Designing a minibinder against alkylmercury lyase

The target is bacterial alkylmercury lyase: MTNPAQPTIPTSPATPAIEVLHVPDCPNLAPMLDRLREATDIPATTREVQTEADARALGMAGSPTLLINGVDPFALGTSGECSIACRLYRDENNQIVPAPSADQFRAALTRTTDPDESERL

The starting binder is: SLEVRIERKSENDYLVLIRFKGMRIQFYVDKNLSPTDKEDLLKALKPYMPESDILMVYEYIRDFFKRLN

Every structure here is computed, and every effect on binding is judged from those models rather than measured.

1. We begin with Phe27Leu and Tyr60Phe. The binder's Phe27, on strand 3, rests against target Leu88 and Ile96, while Tyr60, on helix 2, has no steady contact. Predicted binding is reduced, so the starting design remains the running best. No reliable bound arrangement emerges. Leucine may fill that hydrophobic site less well, though Tyr60Phe could also contribute.

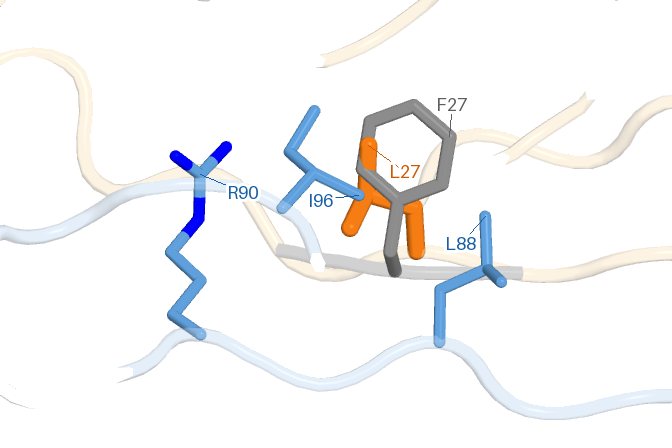
Phe27Leu beside target Leu88, Arg90 and Ile96, with the old side chain gray, the new one orange and target residues blue. The close-ups each come from a single predicted structure, whose polar contacts are dashed; the text goes by what most predictions agree on, which may be fewer bonds.

2. Next come Met23Arg and Asp30Asn, both on strand 3. Met23 only grazes target Cys86, and Asp30 has no lasting contact. The pair scores above the starting design and becomes the running best. Arg23 now packs against Cys86, plausibly through its long aliphatic stem, while Asn30 still makes no steady contact. The binder's Asp40 also gains packing and a backbone hydrogen bond at target Ile96. We cannot credit either mutation alone.

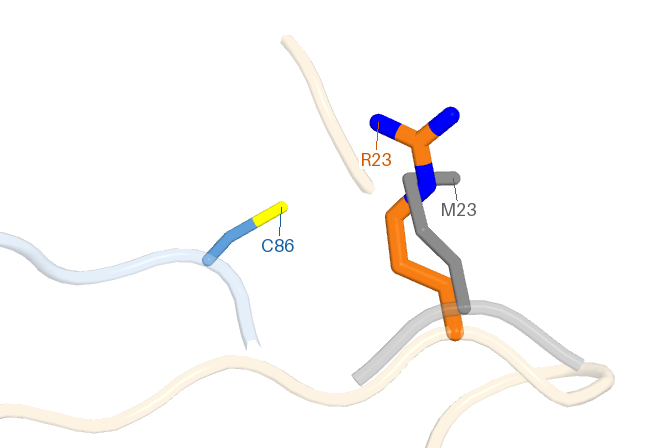
Met23Arg next to target Cys86.

3. Now we try Gln26Leu with Tyr48Lys. Gln26 lies against target Ala85 and pairs its backbone with Cys86 and Leu88. Tyr48, on helix 1, touches target Cys86 and hydrogen-bonds to target Asn28. Predicted binding is sharply reduced, and we keep neither. The binder's placement becomes uncertain. Leucine can still make backbone bonds, so exchanging a broad ring for a flexible, charged lysine is the likelier problem.

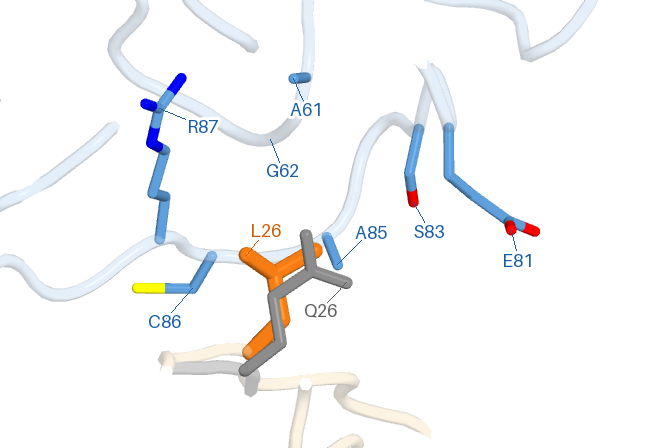
Gln26Leu near target Ala85, Cys86 and Arg87.

4. This step combines two loop mutations, Lys9Glu and Leu33Met. Lys9 forms a salt bridge with target Glu81, and Leu33 leans on target Asn94. The result scores far below the running best. Met33 keeps its contact, but Glu9 trades the bridge for a hydrogen bond to target Thr78. Binder Asp13 gains a bridge to target Arg90, while binder Tyr28 and Asp40 lose their hydrogen bonds to Arg90 and Ile96. Reversing the charge near Glu81 may shift the whole interface.

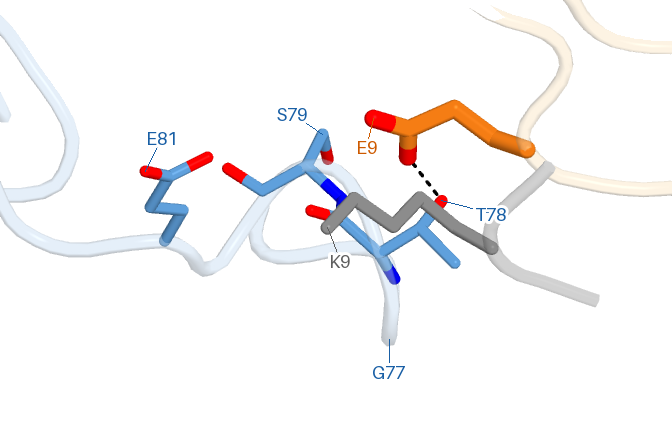
Lys9Glu near target Thr78 and Glu81.

5. Here the mutations are Gln26Glu and Ala44Met. Gln26 pairs with the target backbone, and Ala44, on helix 1, touches target Ile96. Predicted binding is reduced, and the running best stands. Glu26 preserves the glutamine's contacts. Met44 reaches target Ile96, Val97 and Pro98, but binder Asp40 loses its hold on Ile96. The longer side chain may be nudging the helix away.

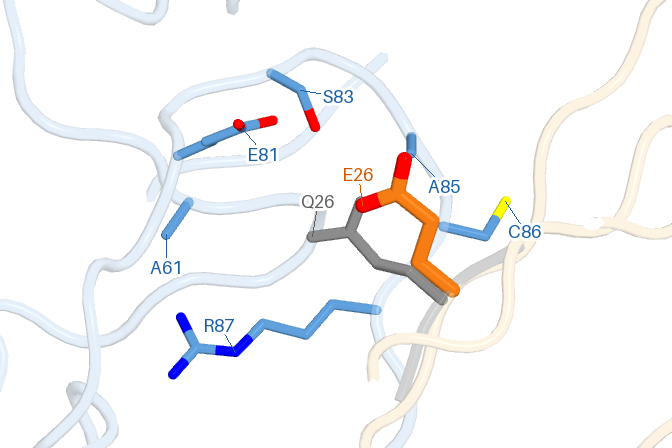
Gln26Glu near target Ala85, Cys86 and Arg87.

6. Take Arg24Tyr together with Ala44Tyr. Arg24, on strand 3, bridges to target Glu52, packs against Ala85 and bonds to the Cys86 backbone; Ala44 touches target Ile96. This design falls far below the running best. Tyr24 retains everything but the salt bridge. Tyr44 spreads across target Leu88, Ile96, Val97 and Pro98, while binder Asp40 leaves target Gln95. The extra packing apparently cannot offset a lost charge pair, a crowded helix, or both.

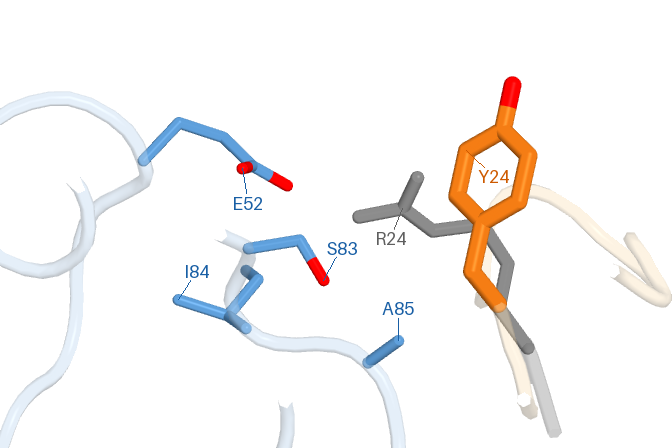
Arg24Tyr with target Glu52, Ser83, Ile84 and Ala85.

7. We pair Gln26Glu with Lys38Glu. Gln26 sits against target Ala85, and Lys38, on helix 1, has no steady partner. Predicted binding is improved, and both mutations are carried forward. Glu26 makes the same contacts as glutamine, and Glu38 makes no regular ones. However, binder Asp37 gains a salt bridge to target Arg90, Ala44 moves from target Ile96 to Leu88, and Leu33 lets go of target Asn94. Helix 1 seems to settle differently, perhaps helped by the added negative charge. This also suggests that methionine was the trouble in step 5.

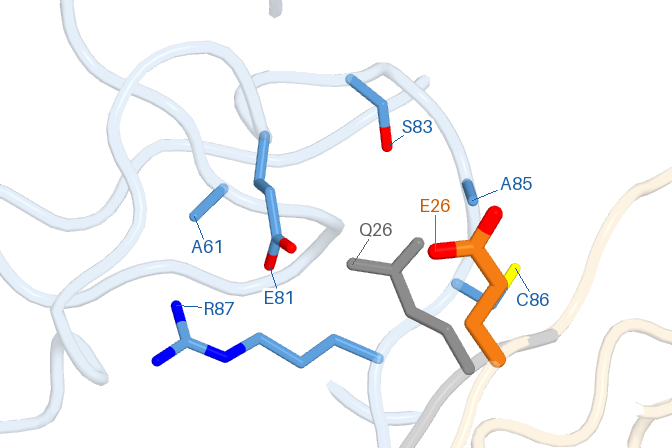
Gln26Glu with target Ala85, Cys86 and Arg87 nearby.

8. Leu45Ser changes a helix 1 residue that only brushes target Leu88. It scores far below the running best, and the model no longer places the binder with confidence. So light a contact hardly explains this. Leucine may also support the binder's own core, which a small polar serine would do poorly.

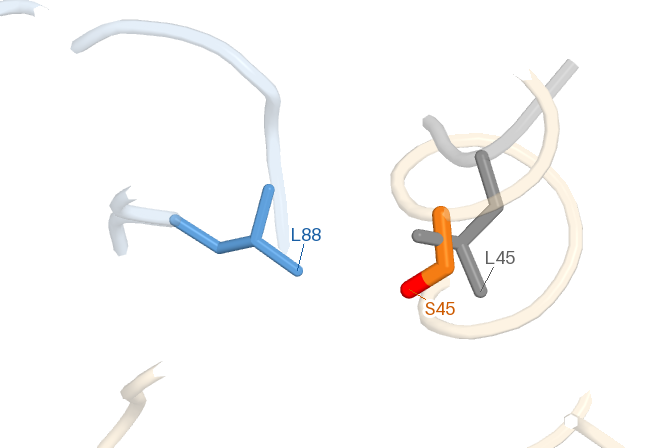
Leu45Ser beside target Leu88.

9. Now consider Arg24Gly and Pro47Val. Arg24 holds the bridge to target Glu52, and Pro47, on helix 1, rests on target Pro27. Predicted binding is greatly reduced, so both are dropped. There is no dependable complex to inspect. Glycine removes the charge, as tyrosine did, and may loosen the strand, but the proline's replacement could matter too.

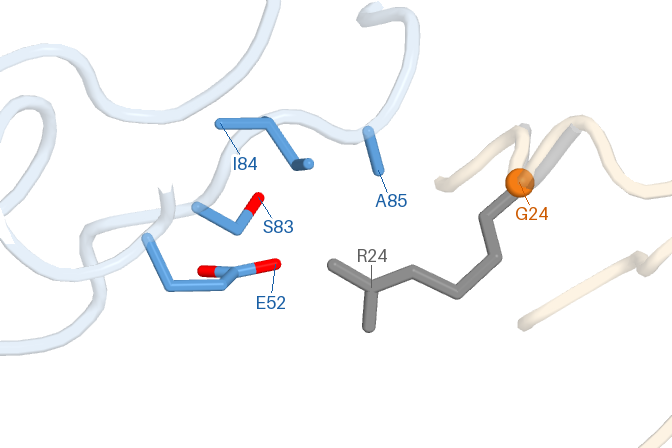
Arg24Gly near target Glu52 and Ala85.

10. Phe27Tyr adds a hydroxyl to the ring lying against target Leu88 and Ile96. The design scores below the running best, and phenylalanine stays. Tyr27 touches the same two residues, so the contacts alone offer no explanation. One possibility is the cost of putting a polar group in hydrophobic surroundings.

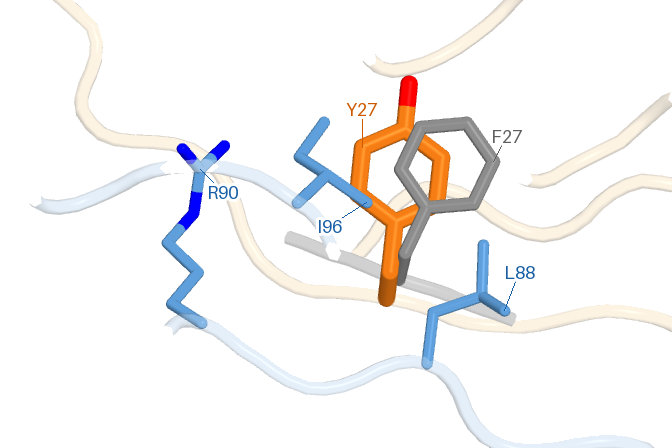
Phe27Tyr among target Leu88, Arg90 and Ile96.

11. This step makes Glu26Gln and Phe27Leu. Glu26 pairs with the backbone of target Cys86 and Leu88, and Phe27 spans target Leu88 and Ile96. Predicted binding is reduced, leaving the running best in place. Gln26 keeps its contacts, but Leu27 reaches only Ile96. That fits a preference for the larger ring, although removing the charge at 26 may share the blame.

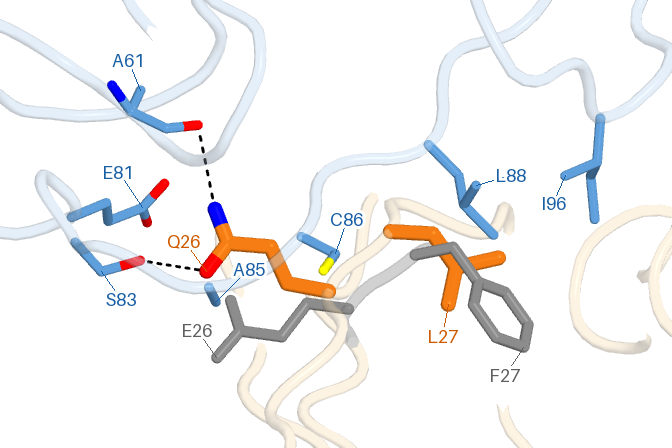
Glu26Gln and Phe27Leu near target Ala85, Cys86, Leu88 and Ile96.

12. We turn to Tyr28Asp and Tyr48Met. The binder's Tyr28, on strand 3, makes a backbone hydrogen bond to target Arg90. Tyr48 covers target Pro27 and Cys86 and bonds to target Asn28. The pair scores far below the running best, with no convincing binding mode. Aspartate is a poor strand former and methionine lacks a flat face, so either could be responsible.

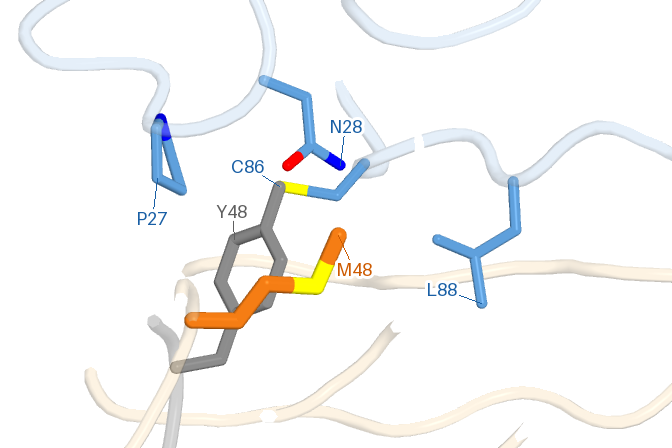
Tyr48Met with target Pro27, Asn28, Cys86 and Leu88.

13. Next are Lys9Gly and Asp40Leu. Lys9 at this point only skims target Glu81. Asp40, on helix 1, packs against target Gln95 and Ile96 and bonds to the Ile96 backbone. Predicted binding drops steeply, and neither is kept. Gly9 has no steady contact, and Leu40 touches only Gln95. Binder Glu26 loses its bond to target Leu88, and Tyr28 and Asp37 lose theirs to target Arg90, although Asp13 gains a bridge there. Leucine's side chain cannot hydrogen-bond, so an anchor for the helix has probably gone.

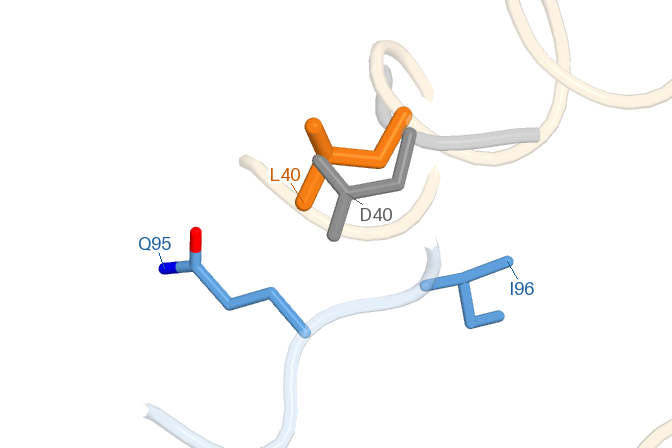
Asp40Leu beside target Gln95 and Ile96.

14. Lys9Leu comes with Tyr48Asn. Lys9 lies at the edge of target Glu81, and Tyr48 meets target Pro27, Asn28 and Cys86. The design scores far below the running best, and its position on the target is unresolved. Asparagine can hydrogen-bond but offers little packing surface, again pointing to the ring, though the lost lysine clouds the inference.

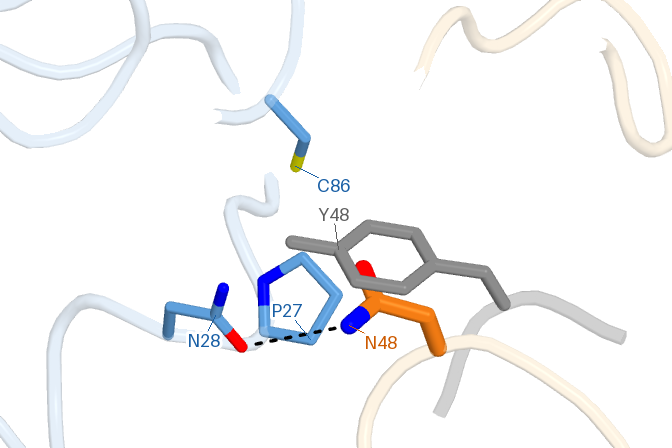
Tyr48Asn facing target Pro27, Asn28 and Cys86.

15. Asp40Phe and Ala44Val both alter helix 1, where Asp40 meets target Gln95 and Ile96 and Ala44 touches target Leu88. Predicted binding is much reduced, and we discard both. The model finds no trustworthy fit. Phenylalanine gives up the hydrogen bond, while branched valine is bulkier than alanine and less comfortable in a helix; both may hurt.

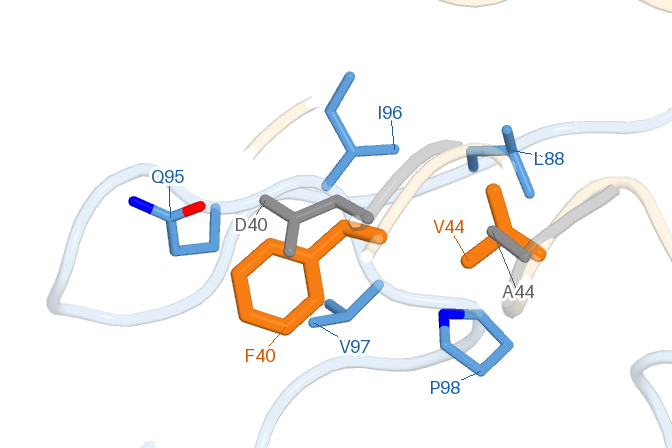
Ala44Val and Asp40Phe near target Leu88, Gln95, Ile96, Val97 and Pro98.

16. Now we make Glu26Met and Ser34Arg. Glu26 lies on target Ala85, and Ser34, in a loop, just reaches target Asn94. This scores far below the running best. Met26 keeps the strand pairing and adds packing on target Arg87, and Arg34 bonds to the backbone of target Asn93. Yet binder Asp37 loses its bridge to Arg90, and Asp40 its bond to Ile96. Those helix contacts may be worth more than the new ones.

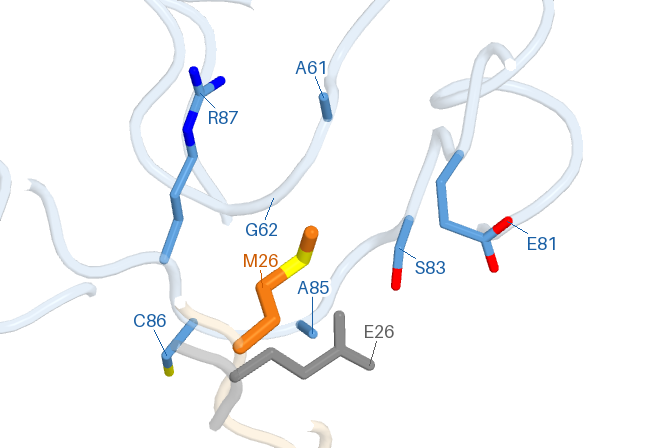
Glu26Met near target Ala85, Cys86 and Arg87.

17. Tyr48Phe removes the hydroxyl from a residue that packs on target Pro27 and Cys86 and hydrogen-bonds to target Asn28. Predicted binding is improved, giving us a new running best. Phe48 packs against all three. The hydrogen bond is evidently dispensable, and the ring, absent from the lysine, methionine and asparagine variants, is probably what this site rewards.

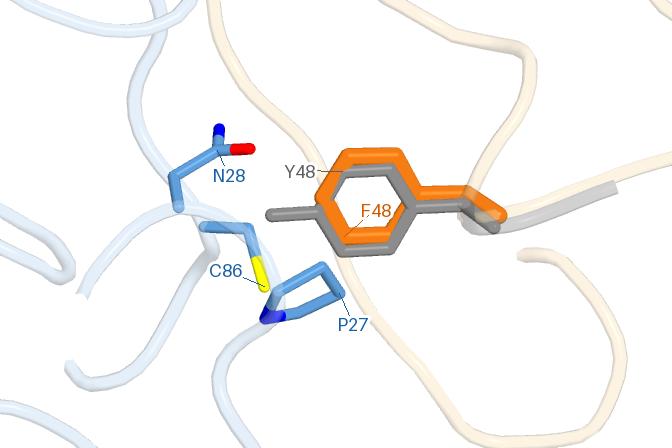
Tyr48Phe against target Pro27, Asn28 and Cys86.

The best design overall carries Met23Arg, Gln26Glu, Asp30Asn, Lys38Glu and Tyr48Phe. It scores far above the start, with a confidently predicted interface.

Its sequence is: SLEVRIERKSENDYLVLIRFKGRRIEFYVNKNLSPTDEEDLLKALKPFMPESDILMVYEYIRDFFKRLN

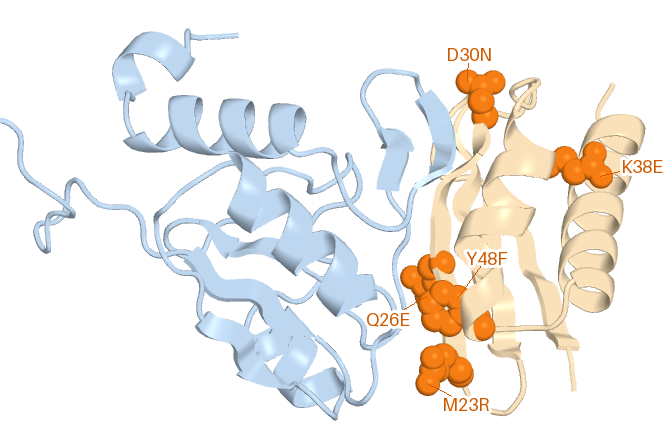
The final complex, with the target pale blue, the binder pale orange and side chains that differ from the start as orange spheres.

So what does this target want? The predictions favor a binder strand whose residues 24 and 26 pair with the backbone of target Cys86 and Leu88, with Tyr28 bonding to Arg90. Around it they favor hydrophobic packing: Ile25, Phe27 and Leu45 at target Leu88, Leu41 at Ile96, and Pro47 and Phe48 at target Pro27. Phenylalanine beats tyrosine at both 27 and 48, and small alanine seems to suit 44.

The models also favor complementary charges, with binder Arg24 at target Glu52, Lys9 at Glu81 and Asp37 at Arg90, plus Asp40 bonding to the Ile96 backbone. Arg23 and Glu26 fit too, though each arrives with a second mutation. The things to avoid, mostly inferred from paired mutations, are losing the rings at 27 and 48, adding bulk at 44, putting serine at 45, and removing the charges at 9, 24 or 40. Extra contacts are not expected to help when they displace the ones holding helix 1 to the target.